The target was a bacterial anti-sigma factor antagonist.

Target sequence: MEITQEKQDSINILSLQGRLDVSTSGSLDEKLTSLAEAGEVKVLVDCRELDYISSAGLRVLLSAAKQFKKQSGSIALATLNPNVKQVFEISGFTSIFPIYATREEALQALS

Starting minibinder sequence: PSRAERIVDRQMRKFREAGYLDEENEREVELLKEFARRFVARGGSFAELDEAVETIQYLNLMAKRNGLRYTFREIARLVYPGLV

Modelled complex:
């Protein structure tokens, strides 16, 4: 899995490519933890190229949501494929995360 | 029991110990073992199986808690879309 990071205004954009599972979730966890520690608490996770998410990946995202909420920040998701979207719906992520159809919509909402 | 089945049994104990077990029924355990046997038979690794089983159990639990009507097989297909 590859993670690309960019920043637009006050929003850090993490673009995920590939599979978010036990072998790759640590990289995302480190990125999110580093952003939280730096006080960068407006984060968009762009899932356009995310193909799969396991329970390990779900736990990393949930842990991040809890941490960002403590810091009065926000973490949003965008551009889910249908399979990942169903996993998120089953997991109840729609009640935890703002989810947007496009990166542009998410950036507008976070701004 | 096969290694695939022992992975399922260990994951069931893990969920029970974490307090996630509502009503463990024999039907769902058998479906999960059938999935595990097929996963390995089609070339899946035991490490990938362990994570796949955990993900299926979690999603099945969450679907029930969230009042969603998913069969065990539908959830398994979300986690295991096919073998190469």
């Amino acid at each position: 899995m590859e993670i690309t990071q960019e920043k637009q205004d006050s929003i850090n954009i993490l673009s995920l490519q590939g599979r978010l599972d036990v072998s790759t979730s640590g990289s995302l966890d480190e990125k999110l933890t580093s952003l939280a520690e730096a006080g960068e608490v407006k984060v968009l996770v762009d899932c356009r190229e995310l193909d799969y998410i396991s329970s390990a990946g779900l736990r990393v995202l949930l842990s991040a949501a809890k941490q960002f909420k403590k810091q009065s920040g926000s973490i949003a998701l965008a551009t889910l494929n249908p399979n990942v979207k169903q996993v998120f719906e089953i997991s109840g992520f729609t009640s935890i995360f703002p989810i947007y159809a496009t990166r542009e919509e998410a950036l507008q909402a976070l701004s | 029991p096969s290694r695939a089945e022992r992975i399922v049994d260990r994951q069931m104990r893990k969920f029970r110990e974490a307090g996630y077990l509502d009503e463990e029924n024999e039907r769902e355990v058998e479906l999960l073992k059938e999935f595990a046997r097929r996963f390995v038979a089609r070339g899946g690794s035991f490490a990938e199986l362990d994570e796949a089983v955990e993900t299926i159990q979690y999603l099945n639990l969450m679907a029930k808690r969230n009042g969603l009507r998913y069969t065990f097989r539908e959830i398994a297909r979300l986690v295991y879309p096919g073998l190469v």

All structures and outcomes here are model-based predictions, and none has been tested experimentally.

E51K/E54H gave a far worse predicted binder than the starting design. Both glutamates sat on the binder's third helix. E51 had rested against target D21, V22 and S54, hydrogen-bonding to S54 and the V22 backbone, while E54 had a hydrogen bond to target S55 and a salt bridge to R59. The variant could not be placed reliably on the target. Lysine cannot accept hydrogen bonds and histidine offers no negative charge, so either change could have been costly.

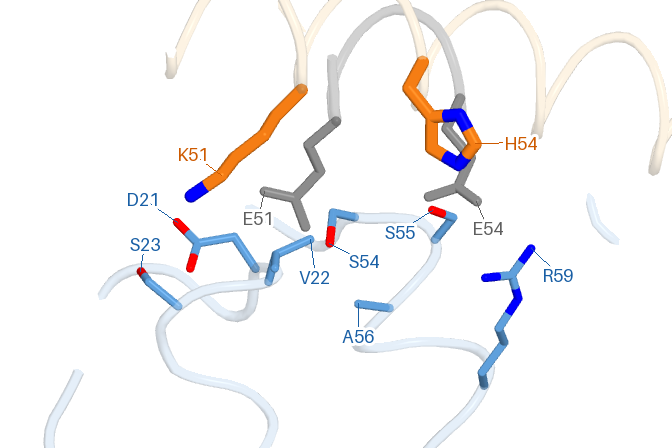
E51K/E54H near target D21, V22, S54, S55 and R59, with old side chains gray, new ones orange and target residues blue. Here and below, any dashes link polar atoms that lie close in one sampled model; the text goes by what most predictions agree on, which may be fewer bonds.

E54D/V79A was predicted to leave the binder about as potent as the best design so far. The shorter aspartate still reached target S55 and R59. On the binder's fourth helix, V79 had leaned on target Y52, and A79 made a backbone hydrogen bond to it instead. Preserving the acid may have made this pair tolerable, but neither change was kept.

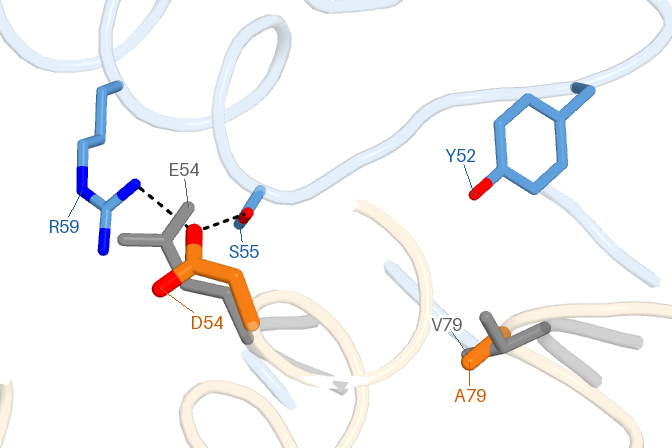
E54D/V79A with target Y52, S55 and R59.

Against the best design so far, L59M was predicted to make a much poorer binder. L59, on the third helix, lay against the hydrophobic target residues V87 and I90, and methionine touched the same residues. The contacts therefore did not explain the loss, although branched leucine may have fitted this surface better than a flexible, unbranched chain.

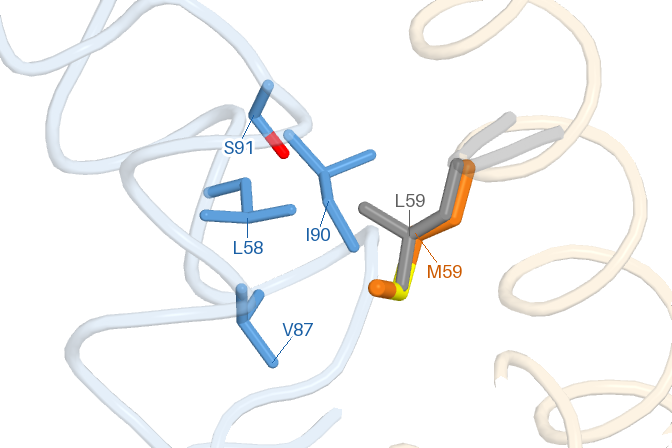
L59M with target L58, V87, I90 and S91.

The modelled complex of the E51L/M62I variant held together far less tightly than that of the best design so far. Leucine could not make the hydrogen bonds of binder E51. Farther along the helix, M62 had touched target I90 and S91, and isoleucine is shorter and stiffer. No dependable binding arrangement emerged, and the two changes could not be judged separately.

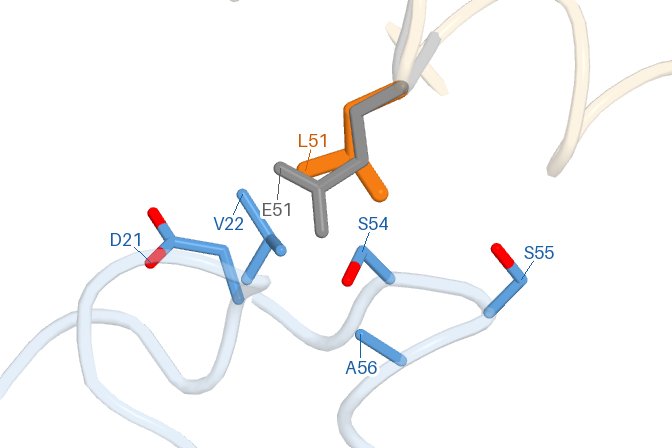
E51L near target D21, V22 and S54, with the variant laid onto the earlier design's pose.

T55H gave a worse predicted binder. T55, on the third helix, had nestled against target S54 and hydrogen-bonded to both the side chain and backbone of S55. Histidine kept the backbone bond, added one to target I53 and reached Y52, but lost the side-chain bond. Elsewhere, binder Y70 gained a hydrogen bond to target Q86, while E54 lost its bond to target S55 and V79 left Y52. The larger ring may have nudged its neighbours out of place, so new contacts need not mean a better fit.

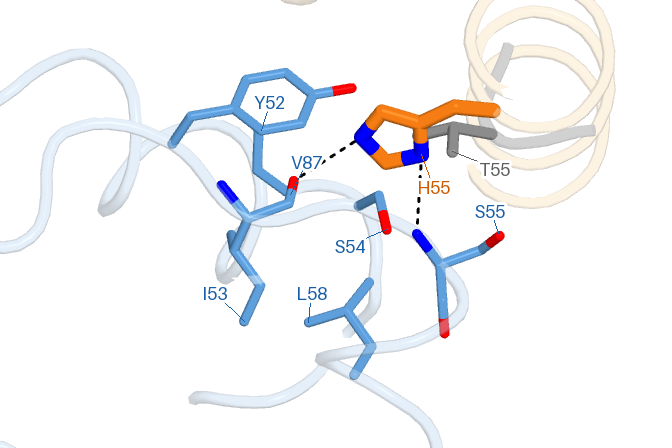
T55H with target Y52, I53, S54 and S55.

E51A/E54I was predicted to render the binder far less potent, and its position on the target became uncertain. Nonpolar side chains could supply neither the hydrogen bonds to target V22, S54 and S55 nor the salt bridge to R59. That suggested this patch needed polar partners, without showing which glutamate mattered more.

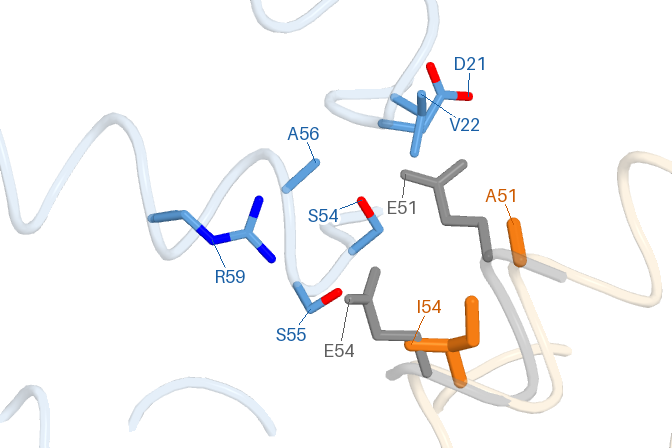
E51A/E54I near target D21, V22, S54, S55 and R59.

Against the best design so far, T55A/M62F was predicted to leave a much poorer binder, with no trustworthy placement. Alanine removed the hydroxyl that binder T55 had offered target S55, and phenylalanine put a rigid ring where M62 had met target I90 and S91. Lost hydrogen bonding, crowding or both could have been responsible.

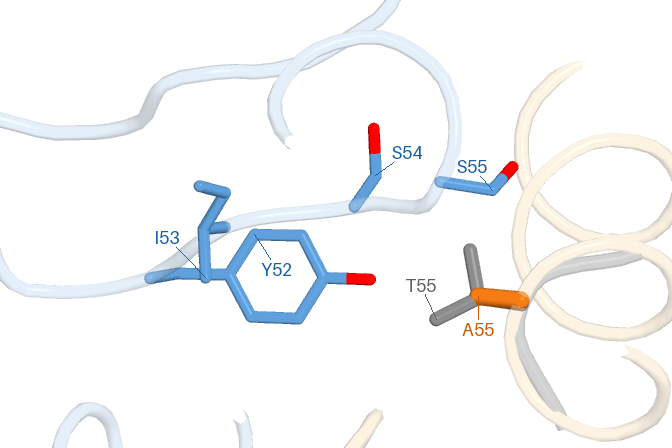
T55A near target Y52, S54 and S55, with the variant laid onto the earlier design's pose.

The L59N/Y70F variant was expected to bind far less tightly than the best design so far. Asparagine put a polar amide where binder L59 had covered target V87 and I90. Y70, in a binder loop, had also rested on I90, and phenylalanine removed only its hydroxyl. The position 59 change was chemically the harsher, but with no reliable complex to inspect, its role remained an inference.

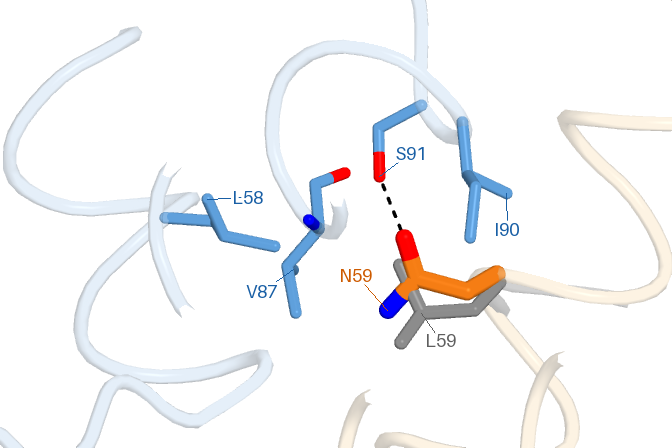
L59N near target L58, V87, I90 and S91.

E51R/T55S gave a far worse predicted binder, which settled into no clear arrangement. Arginine might have seemed attractive, since binder E51 lay near the like-charged target D21, but it could not replace glutamate as a hydrogen-bond acceptor for V22 and S54. Serine kept the hydroxyl of binder T55 but lacked its methyl group, which may have loosened the fit against target S54.

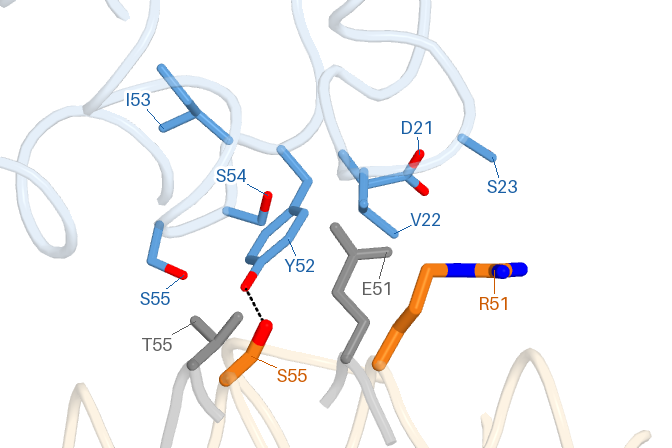
E51R/T55S near target D21, V22, S54 and S55.

E51K/L68H was also predicted to render the binder much less potent, again without a credible docked structure. Besides reversing the charge at binder position 51, it replaced L68, a loop residue touching target I90, with a more polar ring. Every variant that had given up the acid at 51 had fared badly, though each carried a second change.

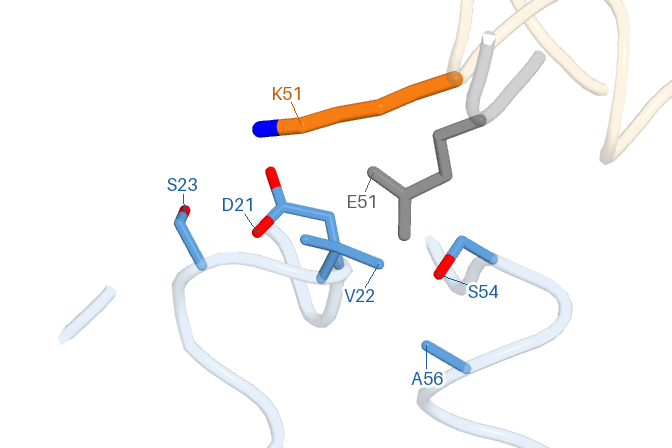
E51K near target D21, V22, S23 and S54.

Against the best design so far, L78M was predicted to make a poorer binder. L78, on the fourth helix, had lain against target N83 and Q86. Methionine kept Q86 but traded N83 for V87 and I90, while binder M62 lost touch with target S91. Reaching toward this hydrophobic patch may have disturbed the binder residues already covering it.

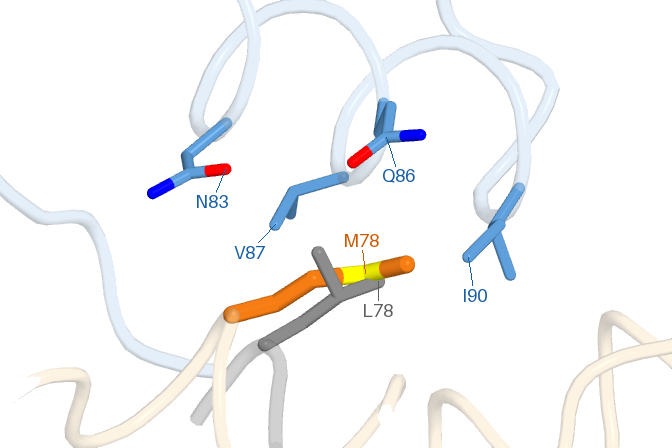
L78M with target N83, Q86, V87 and I90.

The modelled complex of the E51D variant was tighter than that of the best design so far. Aspartate kept the hydrogen bond to target S54 and the contact with V22, but lost the V22 backbone bond and no longer pressed against D21, though it remained nearby. Binder Y58 gained target R59, L59 gained S91, and N66 moved its hydrogen bond from the backbone of target I90 to that of S91. Binder E54 lost its bond to target S55, and M62 left I90. The shorter acid may have let the helix settle differently. E51D was carried forward.

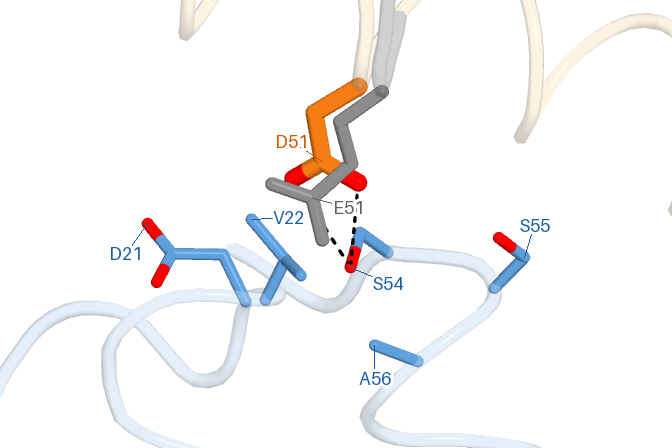
E51D with target D21, V22 and S54.

E48R/V79L gave a better predicted binder than the E51D design. E48, on the third helix, had made no lasting contact, whereas arginine formed a salt bridge with target D21 and a hydrogen bond to S23, despite the nearby positive R19. Binder V79 had by then been touching target V87, and leucine met Y52 instead. Binder Y70 gained a hydrogen bond to target Q86 and L78 touched N83, while the recent contacts of Y58 with target R59 and L59 with S91 disappeared. The new charge pair was a plausible benefit, but it was not isolated. Both changes were kept.

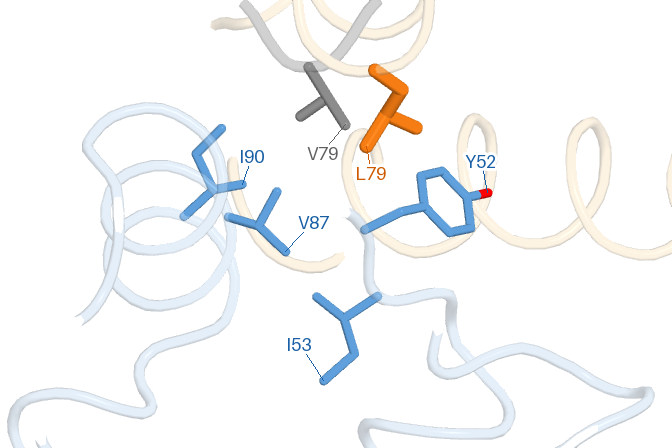
V79L with target Y52, I53, V87 and I90.

D51G/Y70I was predicted to render the binder far less potent than the best design so far, and the complex became ill-defined. In that design, binder D51 hydrogen-bonded to target S54 and the V22 backbone, while Y70 bonded to target Q86 and rested on I90. Neither replacement could make those side-chain bonds, and glycine may also have weakened the helix.

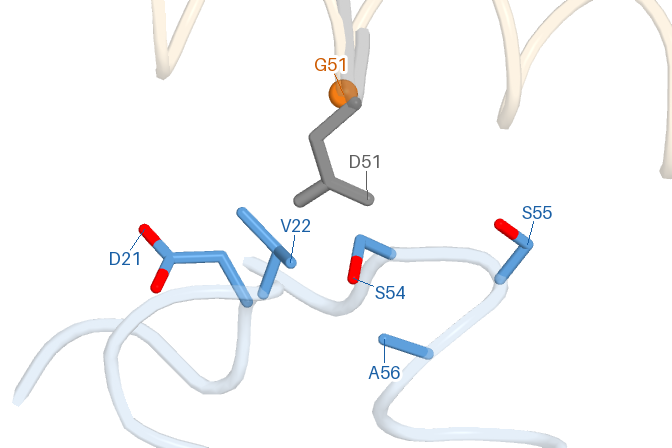
D51G near target D21, V22 and S54.

Against the best design so far, D51E/L78K was predicted to make a better binder. The restored glutamate kept the hydrogen bonds to target V22 and S54 and again fitted against D21 and S54. K78 gave up leucine's contact with target N83 but lay along Q86 and I90, with its backbone hydrogen-bonded to Q86. Binder Y58 gained target R59 and F93, and R48 touched R19, although hydrogen bonds from T55, N66 and Y70 to target S55, I90 and Q86, respectively, were lost. Since aspartate had earlier beaten glutamate, either lysine supplied the gain or the preference at 51 depended on its surroundings. Both changes were carried forward.

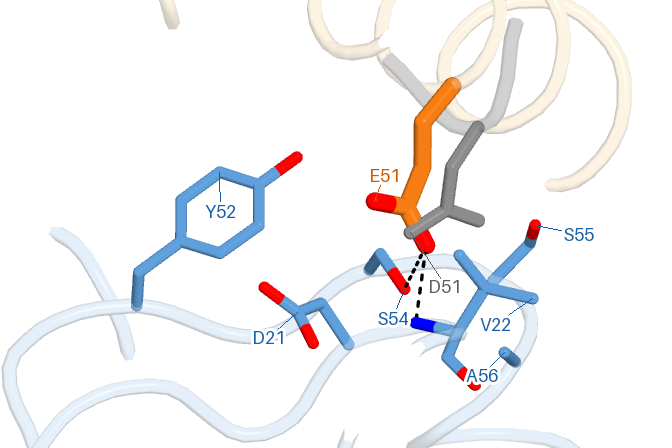
D51E with target D21, V22 and S54.

The E54G/L59F variant was expected to bind less tightly than the best design so far. Glycine removed the salt bridge to target R59 and only grazed S55. Binder L59 had touched target V87, I90 and S91, whereas phenylalanine left I90 and spread to L58, F88 and F93. Binder K78 also lost its backbone bond to target Q86. The ring's wider reach evidently did not rescue the pair, and its own effect remained unknown.

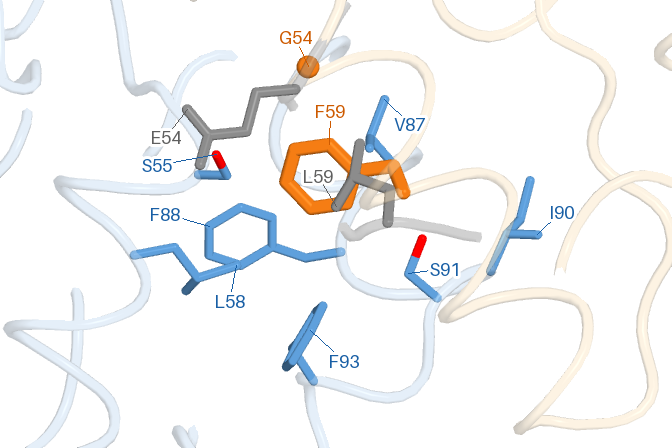
E54G/L59F with target S55, L58, V87, F88, I90, S91 and F93.

N66Q/K78S gave a worse predicted binder. N66, on the third helix, had hydrogen-bonded to the backbone of target S91 and touched G92, and the longer glutamine kept only the G92 contact. S78 still touched target Q86 but lost the backbone bond to it and the contact with I90. Binder L79 gained target V87 and Y80 engaged Y52, while Y58 left F93. Side-chain length may have mattered at either changed position.

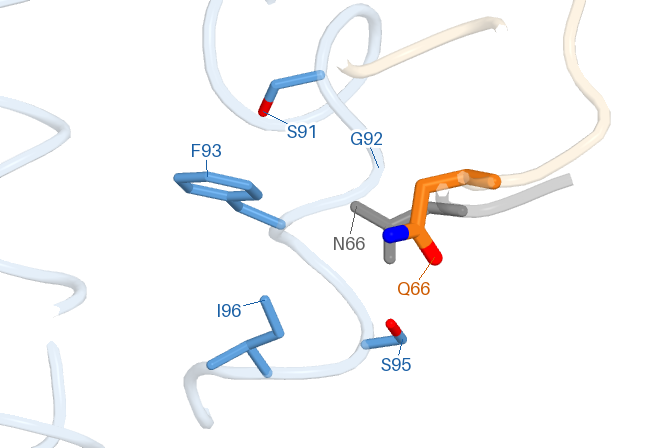
N66Q with target S91, G92 and F93.

Y80H was predicted to leave the binder about equally potent. Y80, in a binder loop, had only brushed target Y52, and histidine made no persistent contact, so there was probably little to lose. The change was not kept.

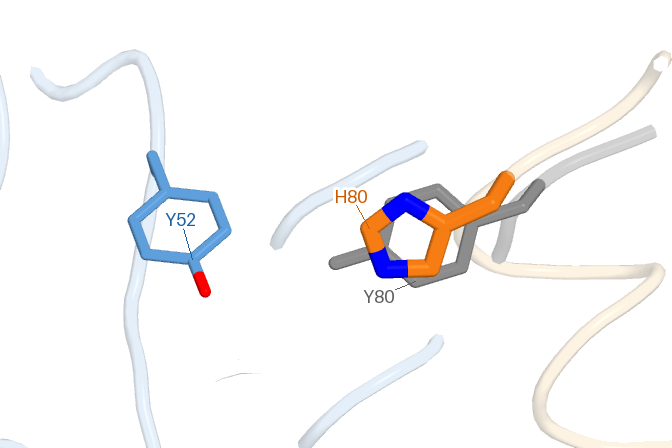
Y80H near target Y52.

The best design overall carried E48R/L78K/V79L, with position 51 back at glutamate. It was predicted to bind far better than the start, through a confidently modelled interface.

Final sequence: PSRAERIVDRQMRKFREAGYLDEENEREVELLKEFARRFVARGGSFARLDEAVETIQYLNLMAKRNGLRYTFREIARKLYPGLV

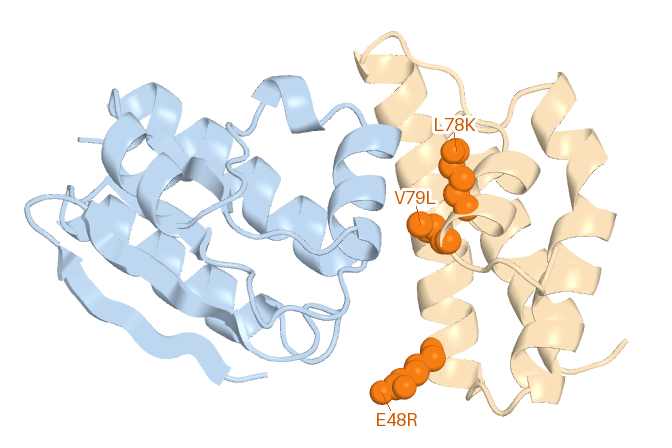
The whole final complex, with the target pale blue, the binder pale orange and side chains that differ from the start as orange spheres.

The predictions favored a binder whose third helix offered polar groups at one end of the site and hydrophobic ones farther along. Position 51 suited an acid, glutamate or aspartate, hydrogen-bonded to target S54 and usually the V22 backbone, even beside D21. An acid at 54 paired with target R59, and threonine at 55 fitted against S54 and S55. Binder Y58, L59 and M62 covered the surface formed by target L58, V87, I90, S91 and F93, with leucine preferred at 59. N66 reached the target S91 backbone, while Y70 and I75 rested on I90.

At the edges, the favored combination was R48, K78 and L79, though none was tested alone. In the final complex, R48 lay against target R19 without its earlier salt bridge, K78 met Q86 and I90, and L79 met Q86. The predictions argued most directly against methionine at 59 or 78 and histidine at 55. They also consistently disfavored giving up the acid at 51 or 54, although that evidence came entirely from paired changes.